# Fitting a helical minibinder to an AcrR family regulator

The site on this AcrR family transcriptional regulator from Actinomycetes posed a problem of mixed chemistry. Its helices present leucine, valine, alanine and glycine among arginines, histidines and acidic residues, so a binder had to cover nonpolar surface while accommodating nearby charges of both signs. The starting point was a helical minibinder of 66 residues.

Target sequence: MRRRLLDATVAVLDEKGYSGTTTLEVQRRAGVSRGALLHHFASRTELMLAAVDHLAQLRLDEILRLVRTQAPATGRIEWAVRVLWAQHEGPLFGASVAMWLAARADKELLDALLPQERVIGHSIRGVAAELFGPEVSGAEGFADALDIVLDAMRGAAARGVLRTPGSDERLLGLWARLIADRVGQ

Starting binder sequence: SKEERLEKLDKEIKEAYKDLDEQEEVYKKLKKNGTPEEAREARKLVFKKQLFLAELRLKRNEVIDE

Predicted complex (target, then binder):
Amino acid sequence: MRRRLLDATVAVLDEKGYSGTTTLEVQRRAGVSRGALLHHFASRTELMLAAVDHLAQLRLDEILRLVRTQAPATGRIEWAVRVLWAQHEGPLFGASVAMWLAARADKELLDALLPQERVIGHSIRGVAAELFGPEVSGAEGFADALDIVLDAMRGAAARGVLRTPGSDERLLGLWARLIADRVGQ
Amino acid sequence: SKEERLEKLDKEIKEAYKDLDEQEEVYKKLKKNGTPEEAREARKLVFKKQLFLAELRLKRNEVIDE
Repeated sequence: MRRRLLDATVAVLDEKGYSGTTTLEVQRRAGVSRGALLHHFASRTELMLAAVDHLAQLRLDEILRLVRTQAPATGRIEWAVRVLWAQHEGPLFGASVAMWLAARADKELLDALLPQERVIGHSIRGVAAELFGPEVSGAEGFADALDIVLDAMRGAAARGVLRTPGSDERLLGLWARLIADRVGQ
Repeated sequence: SKEERLEKLDKEIKEAYKDLDEQEEVYKKLKKNGTPEEAREARKLVFKKQLFLAELRLKRNEVIDE
């Protein structure tokens, strides 16, 4: 039940934005009663934060499995960039953006969101270092290049409906080259 | 119990976060005042502690879903 509520919350956040994500909409989408929802989550903000955190952790687990099963001997940077870019598909990213934008005008939300986003950001960087492998991630220029590329991906994904179909391959190439140049490859 | 395992993981996560924050300060100081090699080694340790934190949170997520 808890997982169904979190999945529904992220889906509604992505579809309807922060203001459109009410406990009623989440109840309807998850097929649960108001009492069941309140038993698990005391507030709308608690529910939304838990939903984003839950799905973010599932995405990081998926990346770690890909590292163990699919890490290539050559073209590692290009592969890692594609894996990172793919994490911007689906409702998790849209839900995250909805929360970020809403926090600009909601101090209580911002105060609750900042520590969670900091922990998620640390986790993303640690998992990304595994994704790129020790030779790439051990290079002095890697950490800054990674941060630049992650923000660029967020910007490109947020503009997704505005972008020309098929433009992803050009961006993937540019991002991979930026990292490769900064790590001396 | 499940509750006891979650409490233990929450304590471990708090400790891992604190350890990570301390290592980030070490890295910041060495980036400013250390050799390139010292800064690079400190950054590698930051990545390792970030990964350790991620793995603890993944384990907690698995336990809570049981």

In the starting model, the binder's first helix lay beside target R118, V119 and H122, while its second ran from target G138 and A143 at one end of the site to R3 at the other. All structures and outcomes described here were computed, and none was tested by experiment.

## P36K

With P36K, the binder was predicted to outperform the starting design. Binder P36, in the second helix, had only grazed E140 in a target loop, whereas lysine rested against it. A long, positive side chain plausibly suited this acidic neighbour, although no salt bridge appeared, and removing proline may also have favored the helix. The edit was carried forward.

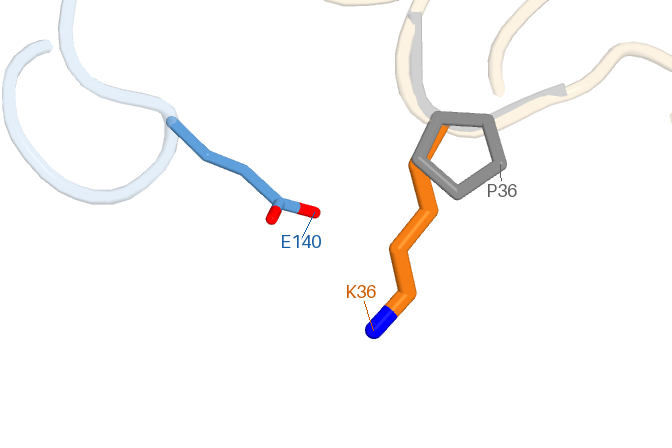
P36K beside target E140, with the old side chain in gray, the new one in orange and the target residue in blue. These views use one predicted model apiece and draw its polar contacts as dashes; some don't hold up in repeat predictions, and the text doesn't count them.

## D65N

D65N appeared to improve predicted binding. Near the binder's C terminus, D65 had formed a salt bridge with target R3. Asparagine stayed in contact with R3 and hydrogen-bonded to target R2 and H54. An amide can both donate and accept hydrogen bonds, which may have served this cluster better than the original charge pair. N65 joined K36 in the best design so far.

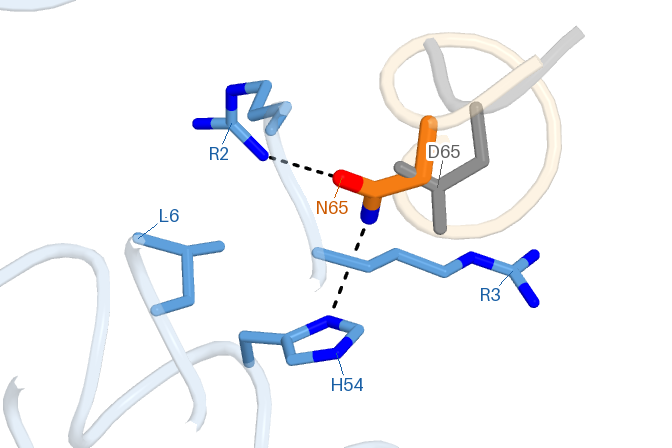
D65N with target R2, R3, L6 and H54.

## L20N

The next edit, L20N, brought a decline in modelled binding and was discarded. Binder L20, in the first helix, had lain against target H122, which the polar asparagine hardly reached. Binder Q50 also lost its hydrogen bond to H122, and binder R40 and K44 left target G138. New backbone hydrogen bonds from binder R43 to target G138 and A139 evidently did not compensate. Leucine probably provided a better nonpolar surface for the histidine ring.

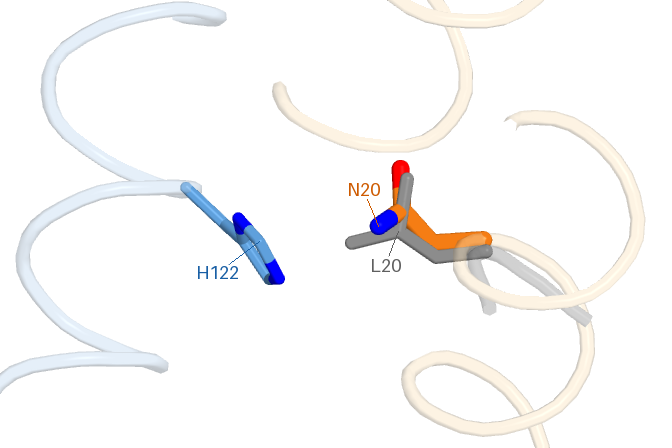
L20N beside target H122.

## N65H

The sequence containing N65H was predicted to bind about as tightly as the best design so far. Histidine preserved the hydrogen bond to target R2 and lay against R2, R3 and H54, but lacked asparagine's hydrogen bond to H54. Broader contact may have offset that loss, suggesting room for more than one polar side chain here. N65 was retained.

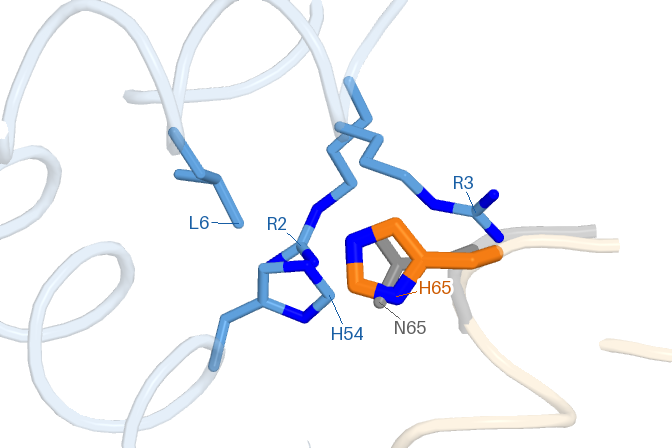
N65H with target R2, R3, L6 and H54.

## Q50H

The expected effect of Q50H on affinity was strongly detrimental. Binder Q50, midway along the second helix, had both touched and hydrogen-bonded to target H122. The variant could not be placed reliably on the target, so its contacts were unknown. A shorter, more rigid ring may have been unable to reproduce glutamine's reach, and Q50 stayed.

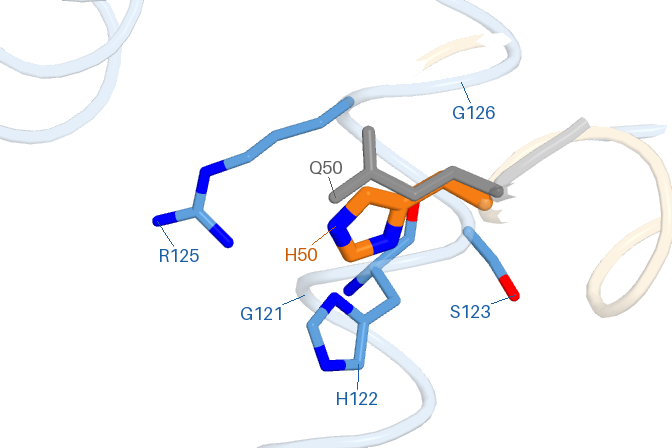
Q50H laid onto the earlier design's pose, with target G121, H122, S123, R125 and G126.

## E24K/F47A

The binder carrying E24K/F47A underperformed the best design so far in the prediction. Binder F47 had covered target R125, A129, F142 and A143, whereas alanine only brushed G126 and A129. Neighbouring binder contacts with target G138 and A143 also lapsed. In the first helix, K24 leaned on target H122, which E24 had scarcely met in the preceding model. Losing the aromatic ring was the likelier cause, though the paired edits could not be separated. Neither was kept.

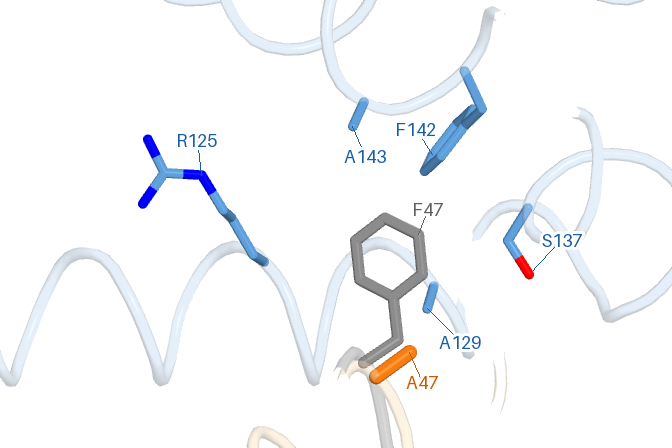
F47A with target R125, A129, S137, F142 and A143.

## R43Q/L58I

R43Q/L58I appeared to strengthen binding in the model. Binder R43 had sat close to the like charge of target R125, and glutamine removed that pairing while still touching target A143. Farther along the helix, binder L58 had contacted target Q57 and D61, while isoleucine met D61 and the nonpolar L60. Binder N61 also gained a hydrogen bond to the backbone of target H54. Relief of repulsion, a better nonpolar fit or both could have been responsible. Both edits were carried forward.

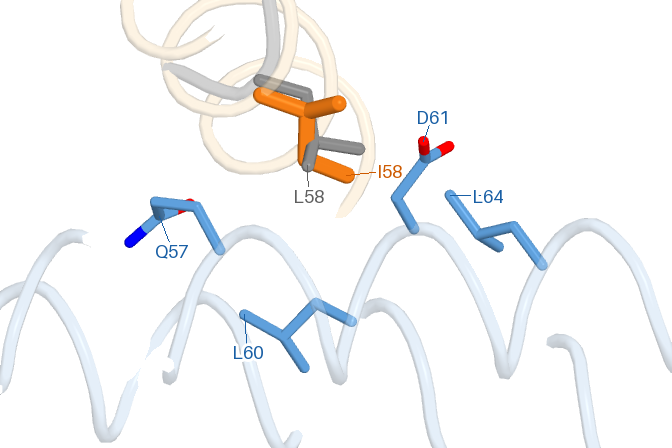
L58I with target Q57, L60, D61 and L64.

## Q50E

Changing the binder by Q50E left predicted binding essentially unchanged. Glutamate, nearly identical to glutamine in shape, kept the contact and hydrogen bond with target H122 and added a salt bridge to target R125. The cost of desolvating a charge may have cancelled that gain. Taken with Q50H, this suggested that reach and hydrogen-bond geometry mattered more than charge. Q50 was retained.

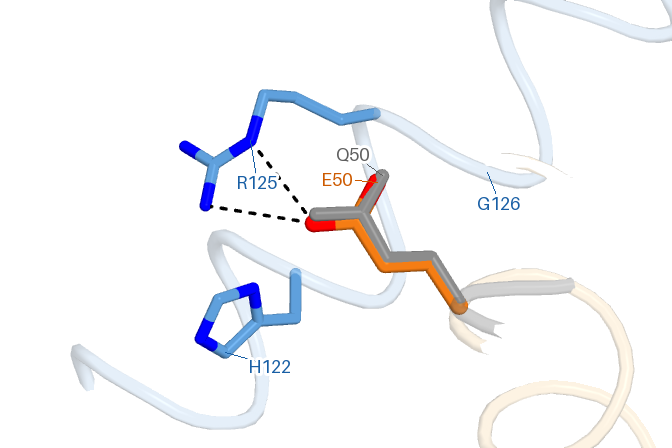
Q50E with target H122, R125 and G126.

## Y17E/L51R

The sequence containing Y17E/L51R was predicted to bind far more loosely. Binder Y17 had hydrogen-bonded to target R118 and covered V119 and H122, but glutamate kept only a faint contact with V119. Binder L51 had sat among target L64, G126, V127 and E130. Arginine still met G126 and E130 but lost the two hydrophobic partners. Both edits thus put charge where nonpolar surface had been covered, and either could have driven the decline. A new salt bridge from binder K31 to target D144 did not rescue the design, which was set aside.

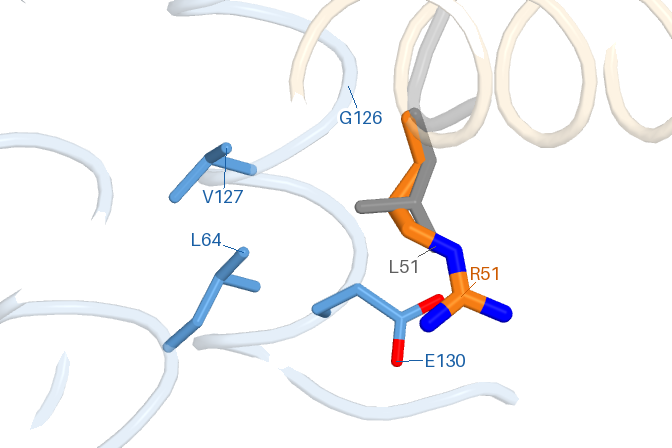
L51R with target L64, G126, V127 and E130.

## F47D/N65E

For F47D/N65E, the computed effect on affinity was a large loss. Aspartate at binder position 47 gave up the phenylalanine's contacts and merely skimmed target G126 and S137, while binder Q43 and K44 lost target A143 and G138. E65 exchanged asparagine's hydrogen bonds for a salt bridge with target R2 and contact with R3 and H54. A small, charged residue seemed ill suited to the largely nonpolar patch under F47, but E65 may have contributed too. Both edits were dropped.

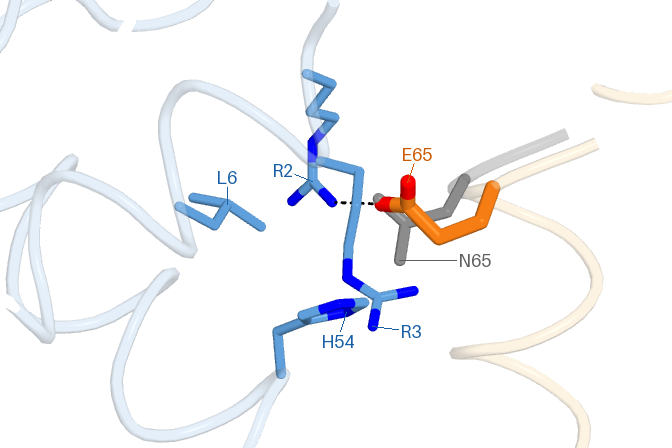
N65E with target R2, R3, L6 and H54.

## L51M/A54W

With L51M/A54W, the binder was predicted to fall far below the best design so far. Methionine kept all of L51's partners. Binder A54 had touched only target S123, whereas tryptophan also reached L60, D61, L64 and V127. Elsewhere, some backbone hydrogen bonds formed, but binder Y17 lost its bond to target R118, I58 left target L60, and N61 lost its bond to the target H54 backbone. The bulky ring may have shifted the helix, although methionine could not be cleared. Neither edit was adopted.

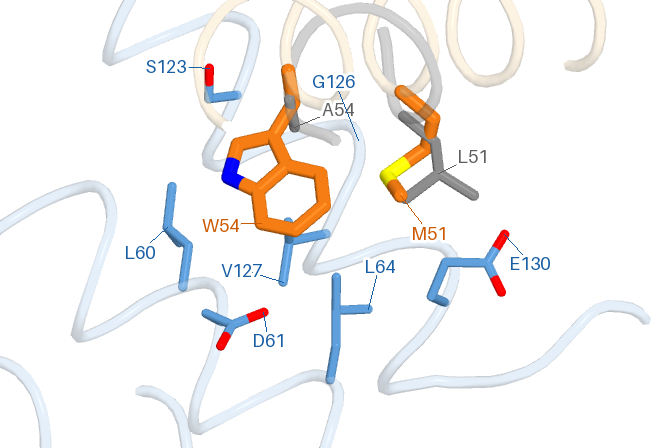
L51M/A54W with target L60, D61, L64, S123, G126, V127 and E130.

## L20I

L20I appeared to have little effect on predicted binding. Isoleucine lay against target H122 as leucine had, consistent with a preference for a medium-sized aliphatic side chain. Binder L53 gained contact with target V119, while binder Y17 and D21 lost their bonds to target R118 and N61 its bond to the H54 backbone. Those polar contacts therefore seemed individually dispensable. L20 remained.

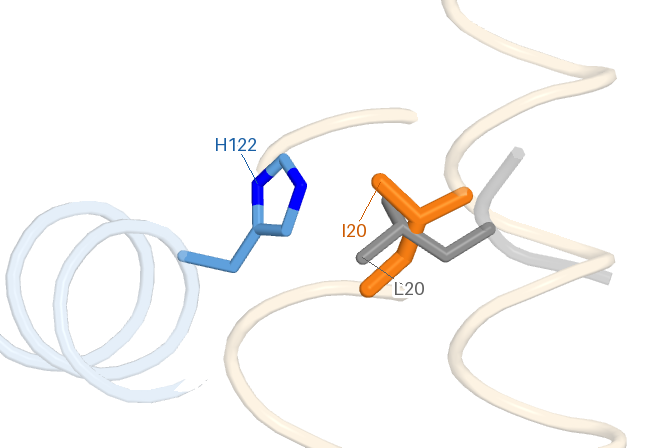
L20I beside target H122.

## E24K/L51M

Combining two earlier edits as E24K/L51M produced a steep decline in modelled binding, with no dependable placement on the target. In the best design so far, binder E24 formed a salt bridge with target R118, so lysine could have turned attraction into repulsion. Flexible methionine may also have fitted less well than leucine against target L64 and V127. Each edit had appeared in another unfavorable pair, but neither was tested alone. Both were discarded.

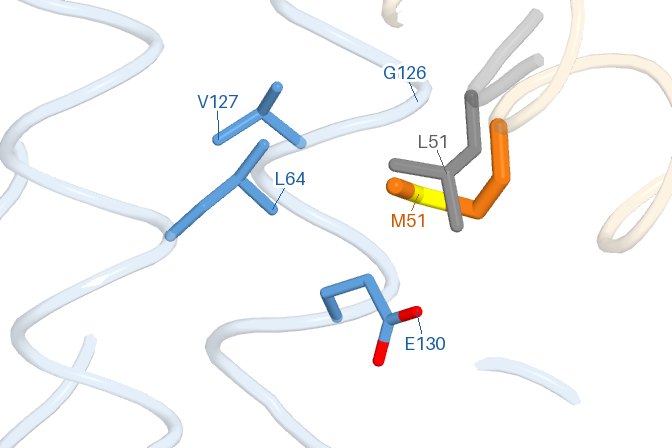
L51M with target L64, G126, V127 and E130.

## K31A/R40K

The sequence containing K31A/R40K was expected to bind with much the same tightness. Binder K31 had only glanced off target D144, and alanine made no lasting contact. Binder R40 had rested on target G138, while lysine lightly touched G138 and E140. Binder N61 again lost its bond to the target H54 backbone. Both edited positions lay at the rim of the interface, which probably explained the tolerance. The edits were not carried forward.

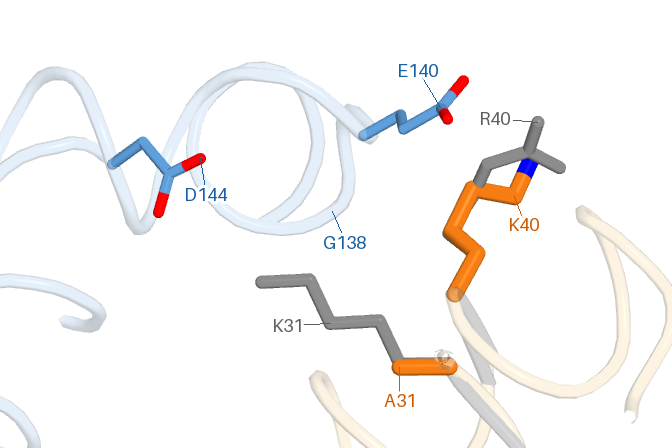
K31A/R40K with target G138, E140 and D144.

## L20Y

The predicted effect of L20Y on affinity was severely detrimental. Despite its size, tyrosine made only marginal contact with target H122, where leucine had fitted closely. Binder Q50 lost its hydrogen bond to H122, and Y17 and D21 lost their bonds to target R118. Since L20I had shed the R118 bonds harmlessly, the more telling change was probably around H122, as with L20N. Leucine was kept.

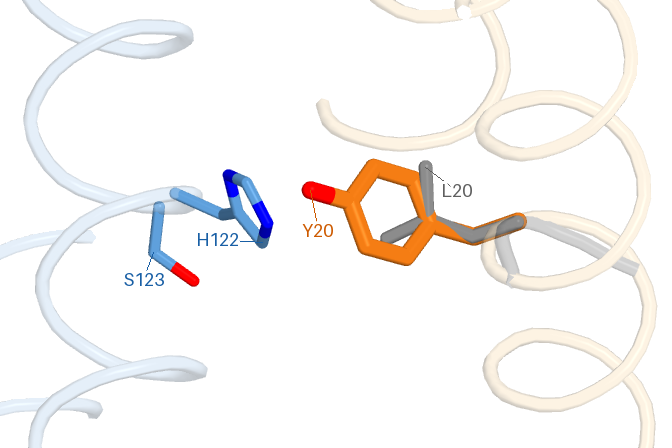
L20Y with target H122 and S123, the old binder laid onto the new pose.

## I58A/N61Q

The binder with I58A/N61Q was computed to perform far worse than the best design so far. Alanine lost isoleucine's contact with target L60 and only grazed Q57 and D61. Glutamine still touched target H54 and Q57 and hydrogen-bonded to H54, but no longer to its backbone. Binder N65 also lost its hydrogen bonds to target R2 and H54. A smaller nonpolar residue and a longer amide may together have unsettled this end of the helix. The pair was not kept.

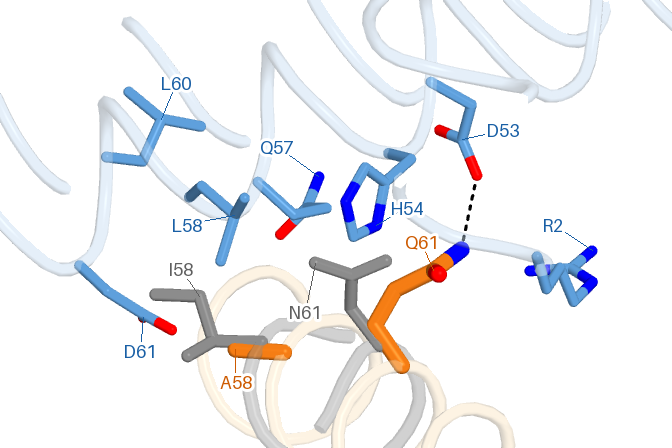
I58A/N61Q with target R2, D53, H54, Q57, L58, L60 and D61.

## The resulting design and the target's preferences

The best design overall was P36K/R43Q/L58I/D65N. It had a confidently modelled interface and was predicted to bind far better than the start, although K36's contact with target E140 did not persist in its model.

Final binder sequence: SKEERLEKLDKEIKEAYKDLDEQEEVYKKLKKNGTKEEAREAQKLVFKKQLFLAELRIKRNEVINE

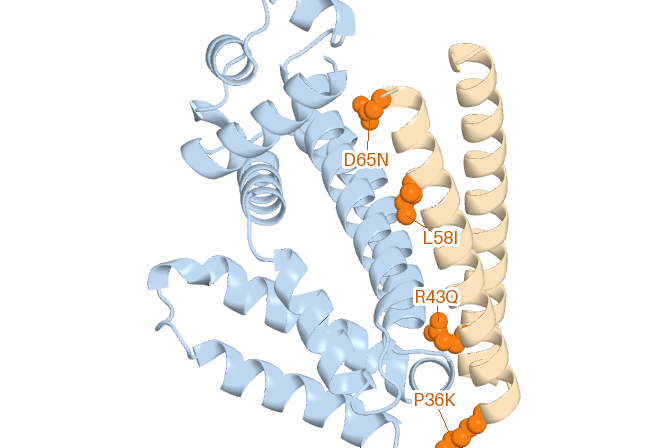
The final complex, with the target in pale blue, the binder in pale orange and the side chains that differ from the start as orange spheres.

The predictions favored a nonpolar core on the binder's second helix: aromatic F47 over target R125, A129, F142 and A143, L51 against target L64 and V127, a small residue at 54, and I58 beside target L60. On the first helix, Y17 covered target V119 and E24 paired with R118. These assignments came from paired edits and remained tentative. The clearest evidence concerned target H122, which was best served by leucine or isoleucine at binder position 20 and glutamine or glutamate at 50.

Toward the ends of the site, the models favored lysine at binder position 36, neutral Q43 near target R125, N61 beside target H54, and asparagine or histidine at 65 by target R2. They argued against asparagine or tyrosine at 20 and histidine at 50 and, less directly, against shrinking or charging the core, adding bulk at 54, or setting positive residues against the target's arginines. Extra salt bridges and wider contact did not in themselves improve predicted binding.